Shaping a Minibinder Against a SnoaL-like Protein

The starting design is a 65-residue minibinder with two helices joined by a loop. It lies across the beta strands of a SnoaL-like domain-containing protein from Actinomycetes and reaches the helices beside them.

Target sequence: MASANIEAIRASYAGFRDRDIEGILSGMHPDVEWVHPEGMAQYGLGGTKLGHAGIKDFLAHVPTVLGGMKLAPKEFIEQGDRVVVFGTREVTSRRGTTVTLDFVHSWTMRDGRAARMEDIFDTVAFHELIES

Starting binder sequence: GSEGLTREEENEIADRELAATGRRLMRIVREFAEGPGSDPEFVKRLTRRPDEVFLRALARLLASR

Predicted starting complex, target first:
């Protein structure tokens, strides 16, 4: 039997794949913190976004910066209420350049839903893609 | 000619961002390797996987210096 934490996180990734905002939010508490690196702040995508409203705001900003993004989560490491996910994403610039970049998502779970997600990646490579 | 100011600004931004990435990854490694309830099998998987991601992040940090 898969853990409830893993199932909730997978439902959110399935929502992202299917561009289903309610699916993305289904695994997350109303007070969730969605954290992205400060290096993304210049695009309106950095720092901590709070709650479902913060996540929706973040997702609404993505098309102003990128032409596309497809996540491929590959390995899940669970310890207690912590889940670390390793994967890759195909990221497309607005000019049409696509590269594959690594990501690490650090999830903190509470009562079967995410209380916090931190996106960890090479922001220098990401910035270079955005400018290409 | 040299446009050192623009290149210098880019290098400073890259150094700060790579350092922040490295610190976040190292916190994860310490948490899972050293925390209460750590499991040697989880540590083995984390060591094998994070060294690819960590090595790429650290290599980019070192290469941009």
């Amino acid at each position: 039997m898969a853990s409830a934490n893993i199932e909730a996180i997978r439902a959110s990734y399935a929502g992202f794949r299917d561009r289903d905002i309610e699916g993305i939010l289904s695994g997350m508490h109303p007070d969730v913190e969605w954290v992205h690196p400060e290096g993304m702040a210049q695009y309106g995508l950095g720092g901590t976004k709070l709650g479902h409203a913060g996540i929706k705001d973040f997702l609404a900003h993505v098309p102003t910066v990128l032409g596309g993004m497809k996540l491929a989560p590959k390995e899940f490491i669970e310890q207690g209420d912590r889940v670390v996910v390793f994967g890759t994403r195909e990221v497309t610039s607005r000019r049409g350049t696509t590269v594959t970049l690594d990501f690490v998502h650090s999830w903190t779970m509470r009562d079967g839903r995410a209380a916090r997600m931190e996106d960890i990646f090479d922001t220098v490579a990401f910035h270079e893609l955005i400018e290409s | 000619g040299s446009e050192g100011l623009t290149r210098e600004e880019e290098n400073e931004i890259a150094d700060r961002e790579l350092a922040a990435t490295g610190r976040r990854l190292m916190r994860i490694v310490r948490e899972f390797a050293e925390g209460p309830g750590s499991d040697p099998e989880f540590v083995k998987r984390l060591t094998r996987r994070p060294d690819e991601v960590f090595l790429r992040a650290l290599a980019r940090l070192l290469a941009s210096r």

The binder's first helix supplies most of the interface. Ala14 and Leu18 rest on target Val124, while Leu25, Ile28 and Phe32 cover a hydrophobic strip formed by target Ile120, Val104, Val84 and Ile77. From the second helix, Leu46 meets target Phe86. Around this strip, binder Arg24, Glu31 and Arg45 form salt bridges with target Glu118, Arg82 and Glu75, respectively.

Every structure here, and every gain, loss or neutral effect, is a computational estimate rather than a measurement. Each round mutates the running best, initially the starting design, and is judged against it.

Round 1 changes Glu17 to Asn, Thr21 to Trp and Glu31 to Gln. Glu17 touches target Gly39 and hydrogen-bonds to target Thr123, Thr21 bonds to the backbone of target Phe121, and Glu31 pairs with target Arg82. Predicted binding is reduced, and the variant is dropped. It has no reliable modelled position on the target, so the cause is uncertain, although a neutral glutamine cannot keep the salt bridge.

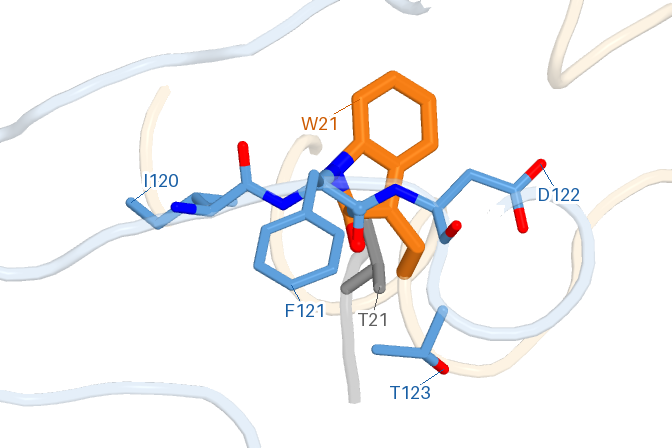
Binder Thr21 to Trp is shown near target Ile120, Phe121, Asp122 and Thr123, with the old side chain gray, the new one orange and target residues blue. Throughout, dashed lines are the polar contacts of just the one model drawn; a bond that most other predictions lack is treated as absent in the text.

Round 2 changes Arg56 to Lys and Arg60 to Lys, on the second helix. Neither arginine holds a steady contact with the target. Predicted binding is essentially unchanged, so the starting design stays. Lys56 forms a salt bridge with target Asp122, and binder Asp51 and Val53 gain contacts, but Ile28 leaves target Val84. Both mutations conserve charge, and these shifts may offset one another.

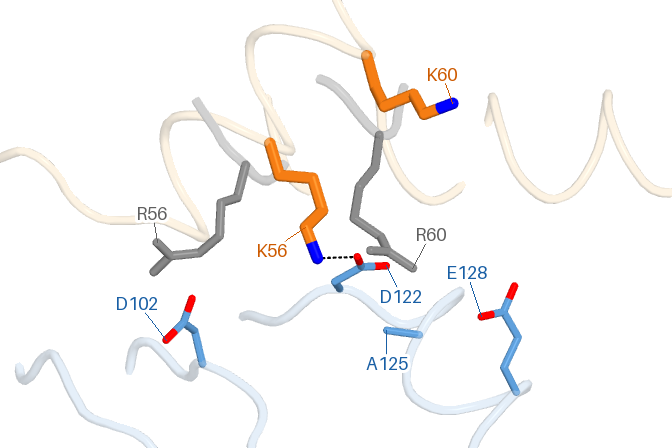
Binder Arg56 to Lys and Arg60 to Lys are shown with target Asp102, Asp122, Ala125 and Glu128.

Round 3 combines Ala14 to Val, Arg24 to Tyr and Arg60 to Tyr. Ala14 sits against target Val124, Arg24 pairs with target Glu118 and leans on target Ile120, and Arg60 has no regular partner. The set is predicted to destabilize the complex and is not kept. No dependable bound structure emerges. Crowding by the branched valine and loss of the Arg24 salt bridge are both possible causes.

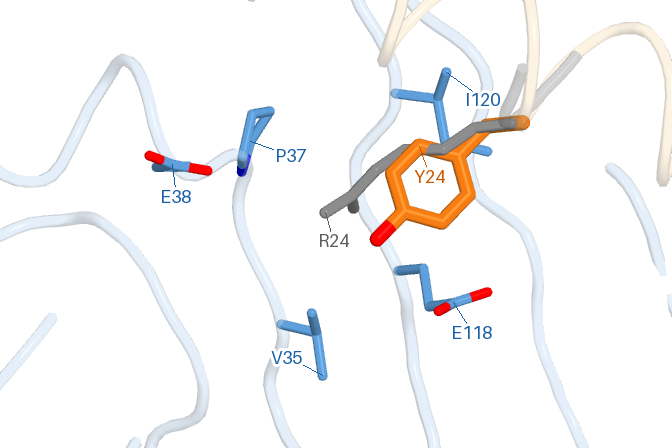
Binder Arg24 to Tyr is shown with target Pro37, Glu38, Glu118 and Ile120.

Round 4 makes Arg24 to Tyr, Glu31 to Gln and Arg45 to Lys, at the residues paired with target Glu118, Arg82 and Glu75. The result is reduced predicted binding, and the running best stands. The variant cannot be placed with confidence, but removing two charged partners together plausibly weakens the rim of the interface.

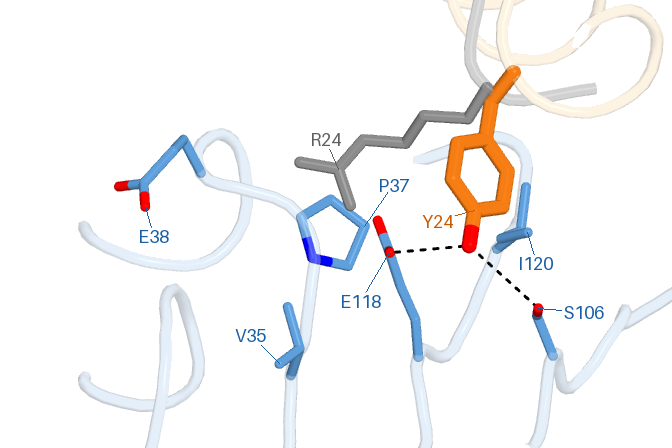
Binder Arg24 to Tyr appears among target Pro37, Ser106, Glu118 and Ile120.

Round 5 changes Glu17 to Leu and Glu31 to Trp. The first glutamate contacts target Gly39 and Thr123, and the second target Arg82. Predicted binding is reduced, and neither mutation is retained. The new contacts are uncertain, but these hydrophobic side chains cannot accept hydrogen bonds as a carboxylate does, which may account for the loss.

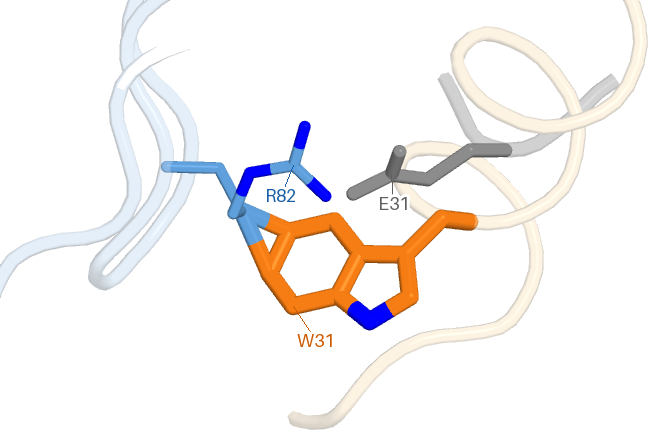
Binder Glu31 to Trp is shown beside target Arg82.

Round 6 changes Phe42 to Val and Val53 to Ala, at two second-helix positions with no steady hold on the target. Predicted binding is greatly improved, and this variant becomes the running best. Val42 only grazes target Ile77, Glu78 and Gln79, and Ala53 has no lasting contact. Elsewhere, Ile28 trades target Val84 for Ser106 and Ile120, Phe32 gains a backbone hydrogen bond with target Gln79 while leaving target Ile77, and Glu31 loses its packing against target Arg82. Direct contacts do not explain so large a gain. The smaller side chains may let the helices settle differently on the strands, though neither mutation can be credited alone.

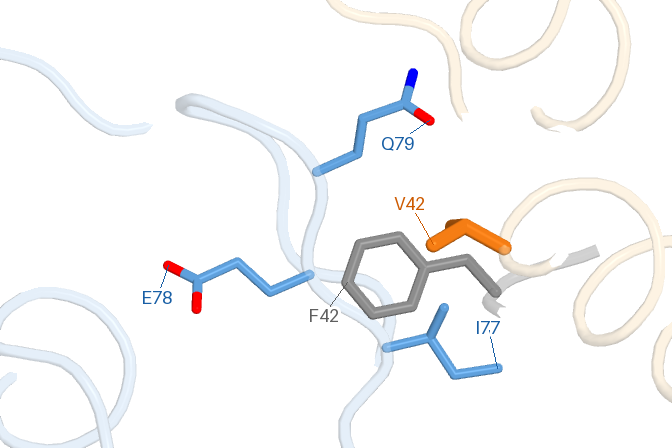
Binder Phe42 to Val is shown with target Ile77, Glu78 and Gln79.

Round 7 introduces Pro36 to Thr, Ser38 to Asn and Arg60 to Ile. Pro36 and Ser38, in the connecting loop, brush target Gln79, while Arg60 has no steady partner. These mutations are predicted to destabilize the complex severely and are discarded. No trustworthy pose results, and the faint original contacts explain little. Perhaps altering the loop disturbs the alignment of the helices.

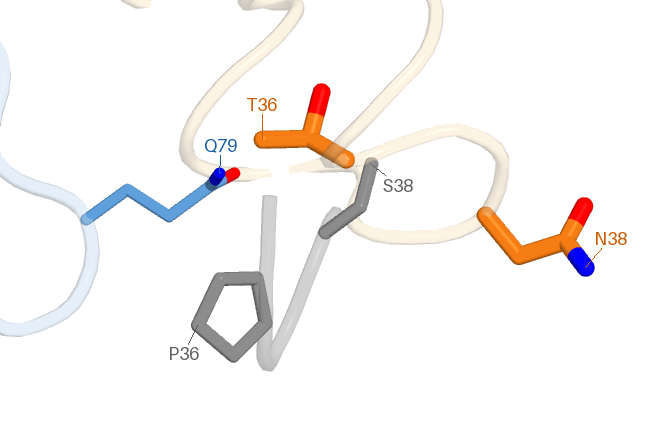
Binder Pro36 to Thr and Ser38 to Asn are laid onto the earlier design's pose near target Gln79.

Round 8 makes Val43 to Ala, Arg45 to Met and Arg49 to Lys. Val43 lightly touches target Gln79. Both arginines form salt bridges with target Glu75, with Arg45 also lying against target Ile77 and Arg49 against target Phe86. Predicted binding is sharply reduced, so the round 6 design remains. The bound arrangement is uncertain, but a weaker grip on target Glu75 is a reasonable guess, since methionine is uncharged and lysine lacks arginine's broad hydrogen-bonding head.

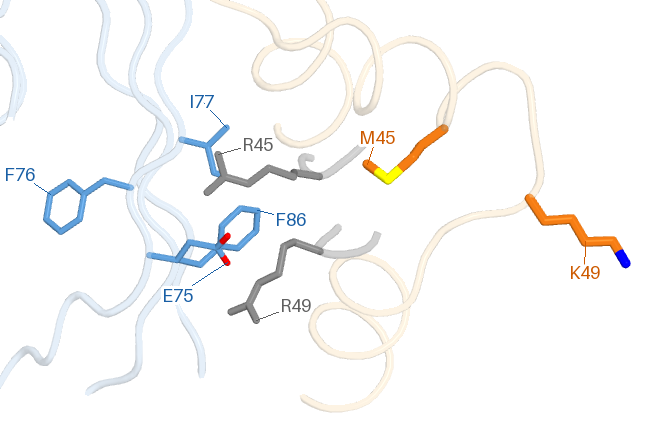
Binder Arg45 to Met and Arg49 to Lys are laid onto the earlier design's pose near target Glu75, Ile77 and Phe86.

Round 9 changes Glu10 to Arg, Ile13 to Arg and Thr21 to Trp, all on the first helix. Only Thr21 has a steady contact, its hydrogen bond to the backbone of target Phe121. The trio is predicted to stabilize the complex and is carried forward. Arg13 hydrogen-bonds to target Gln42, lies against target His127 and pairs with target Glu131, which Arg10 just reaches. Trp21 spreads over target Ile120, Phe121 and Asp122. Positive charge near an acidic helix and a broad ring over the adjoining surface may both help. The same tryptophan was part of the loss in round 1, a reminder that a group's result is no verdict on each member.

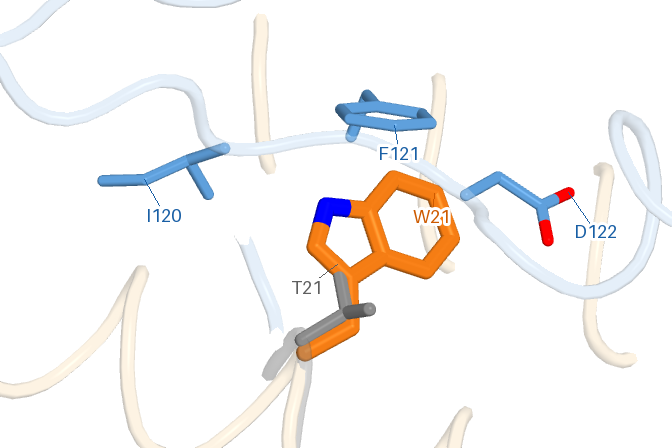
Binder Thr21 to Trp is shown with target Ile120, Phe121 and Asp122.

Round 10 combines Arg13 to Leu, Leu18 to Arg and Pro36 to Ser. Arg13 engages target Gln42, His127 and Glu131, while Leu18 and Pro36 only skim target Val124 and Gln79, respectively. Predicted binding is reduced, leaving the round 9 design in place. Arg18 packs against target Val124 and forms a salt bridge with target Asp122, but Leu13 keeps none of the arginine's contacts, and Glu17 leaves target Gly39. The new ion pair apparently cannot repay those losses, and a looser loop may add to the cost.

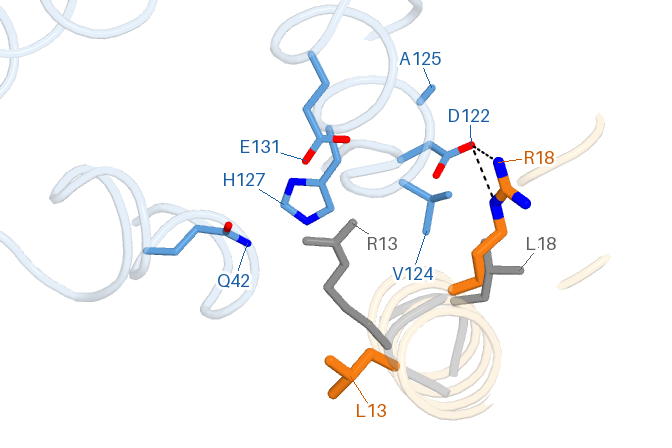
Binder Arg13 to Leu and Leu18 to Arg are shown with target Gln42, Asp122, Val124, His127 and Glu131.

Round 11 changes Pro50 to Ala and Ala53 to Val. Pro50 rests on target Phe86, and Ala53 scarcely reaches target Asp102. Predicted binding is improved, and both mutations join the running best. Ala50 only brushes target Phe86, but Val53 now packs against that ring and target Asp102. Arg45 and Arg49 add packing against target Glu75, and Ala57 meets target Asp122, although Glu17 loses target Gly39. Replacing proline may relax the second helix so that valine can fill the space over the strands. Because valine is the starting residue at position 53, its usefulness seems to depend on its neighbours.

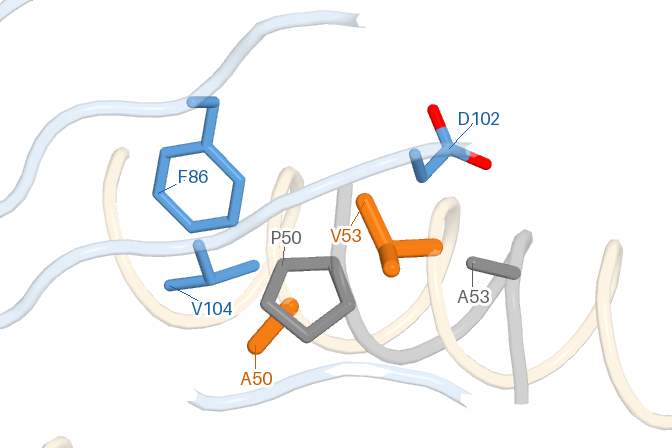
Binder Pro50 to Ala and Ala53 to Val are shown with target Phe86, Asp102 and Val104.

Round 12 makes Asp39 to Asn and Arg45 to Tyr. Asp39, in the loop, has a backbone hydrogen bond with target Gln79, and Arg45 pairs with target Glu75 while touching target Ile77. No appreciable change in binding is predicted, and the variant is set aside. Asn39 keeps the backbone bond. Tyr45 hydrogen-bonds to target Glu75 and covers the same residues as arginine, which may compensate for the missing charge.

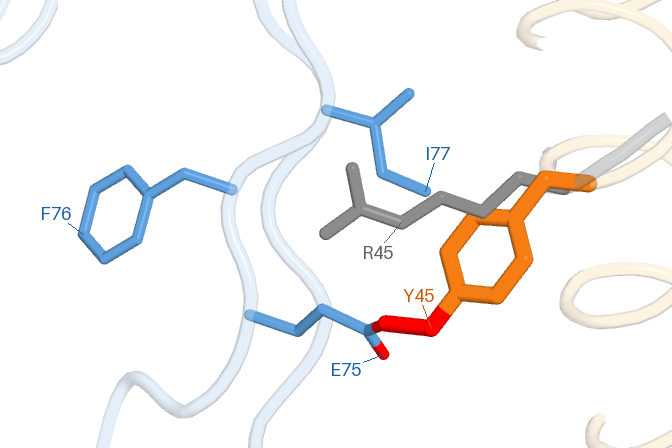
Binder Arg45 to Tyr is shown with target Glu75, Phe76 and Ile77.

Round 13 introduces Leu18 to Lys, Ile28 to Leu and Arg45 to Lys. Leu18 grazes target Val124, Ile28 sits on target Ser106 and Ile120, and Arg45 contacts target Glu75 and Ile77. Predicted binding is about the same, and the running best holds. Lys18 remains peripheral, Leu28 covers target Val84 and Ile120, and Lys45 keeps only target Ile77. Target Val104 passes from binder Leu25 to Val53, and Arg60 trades its salt bridge with target Asp122 for contact with target Leu101. The redistributed packing may make up for the lost ion pairs.

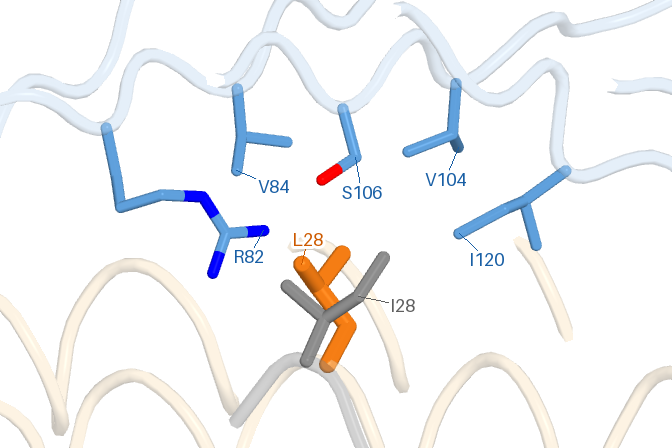
Binder Ile28 to Leu is shown with target Val84, Val104, Ser106 and Ile120.

Round 14 changes Arg24 to Tyr and Leu25 to Gly. Arg24 now lies against target Pro37, and Leu25 covers target Val104 and Ile120. The pair leaves predicted binding roughly unchanged and is not adopted. Gly25 has no steady contact and Ile28 leaves target Ile120, but Tyr24 moves onto that residue, and Arg49 gains target Ile77. The aromatic ring may replace some of the hydrophobic surface lost with leucine.

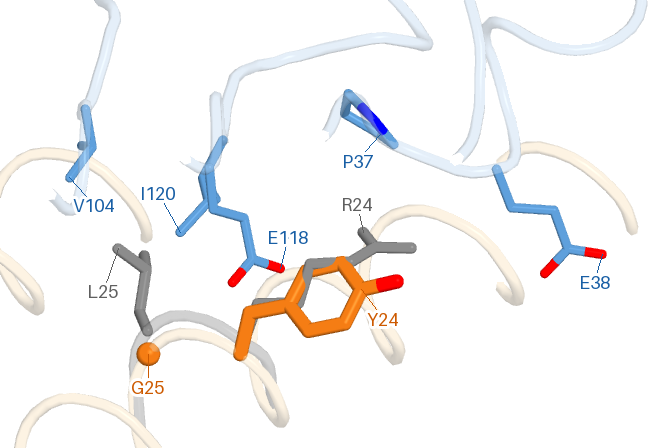
Binder Arg24 to Tyr and Leu25 to Gly are shown with target Pro37, Val104, Glu118 and Ile120.

Round 15 combines Gly1 to Asn, Arg27 to Tyr and Asp39 to Gln. Gly1 has no regular partner, Arg27 pairs with target Glu118 close to the like-charged target Arg116, and Asp39 has its backbone bond with target Gln79. The predicted effect on binding is neutral, so nothing is carried forward. Gln39 preserves the bond, while Asn1 and Tyr27 make no lasting contact. Arg24 takes over the salt bridge with target Glu118, which probably cushions the loss of Arg27, and Arg10 pairs with target Glu131.

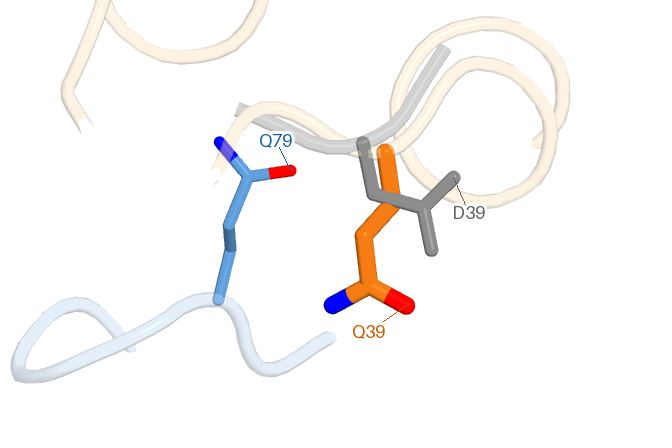
Binder Asp39 to Gln is shown beside target Gln79.

Round 16 makes Phe32 to Tyr, Asp39 to Glu and Leu46 to Val. Phe32 packs against target Gln79, Arg82 and Val84, and both it and Asp39 have backbone bonds with that glutamine. Leu46 spans target Ile77, Val84 and Phe86. Predicted binding is effectively unchanged, and the running best stays. Both backbone bonds survive, and Tyr32 adds hydrogen bonds to the backbone of target Ile77, Arg82 and Val84, whereas the shorter Val46 reaches only target Ile77. The polar gains may be cancelled by lost packing and the cost of stripping water from a hydroxyl group.

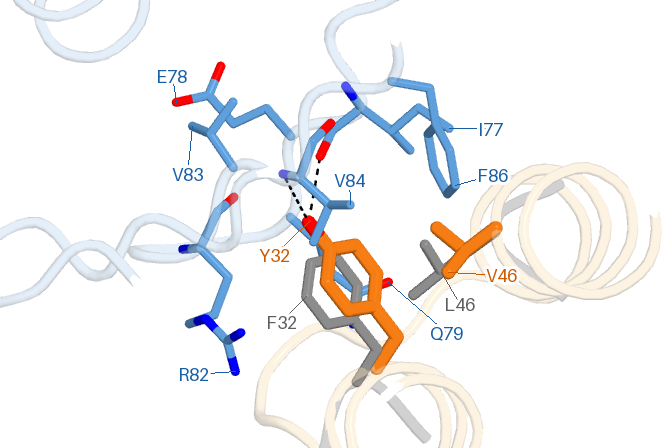
Binder Phe32 to Tyr and Leu46 to Val are shown with target Ile77, Gln79, Arg82, Val84 and Phe86.

The best design overall comes from round 11. It differs from the start by Glu10 to Arg, Ile13 to Arg, Thr21 to Trp, Phe42 to Val and Pro50 to Ala. Its predicted binding is greatly improved over the start, and its interface is modelled with confidence.

Final binder sequence: GSEGLTREERNERADRELAAWGRRLMRIVREFAEGPGSDPEVVKRLTRRADEVFLRALARLLASR

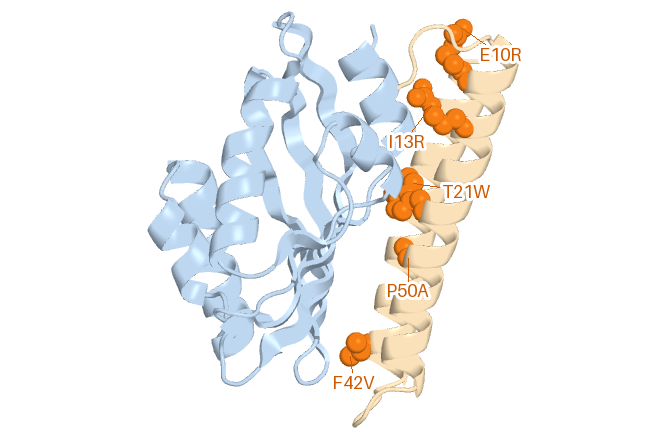
The whole final complex is shown with the target pale blue, the binder pale orange and the side chains that differ from the start as orange spheres.

Against this target, the predictions favor hydrophobic cover across the strands. Aromatic residues at binder positions 21 and 32 flank aliphatic ones at 25 and 28, while Leu46 and Val53 surround target Phe86. Valine at 42 and alanine at 50 accompany the better predictions, though neither is tested alone.

Around that core, the predictions favor complementary charge. Binder Arg13 faces target Glu131, Arg45 and Arg49 face target Glu75, and an arginine at 24 or 27 faces target Glu118. Arg56 pairs with target Asp102, and Arg60 with target Asp122 and Glu128. Glutamate suits binder position 17, by target Thr123 and His127, and position 31, by target Arg82. Position 39 accepts several polar side chains, and 45 tolerates tyrosine or lysine in the later designs, where Arg49 is present. The changes to avoid, each seen only in combination, are removing the charge at 13, 17 or 31, replacing Pro36, and altering both arginines at target Glu75 together.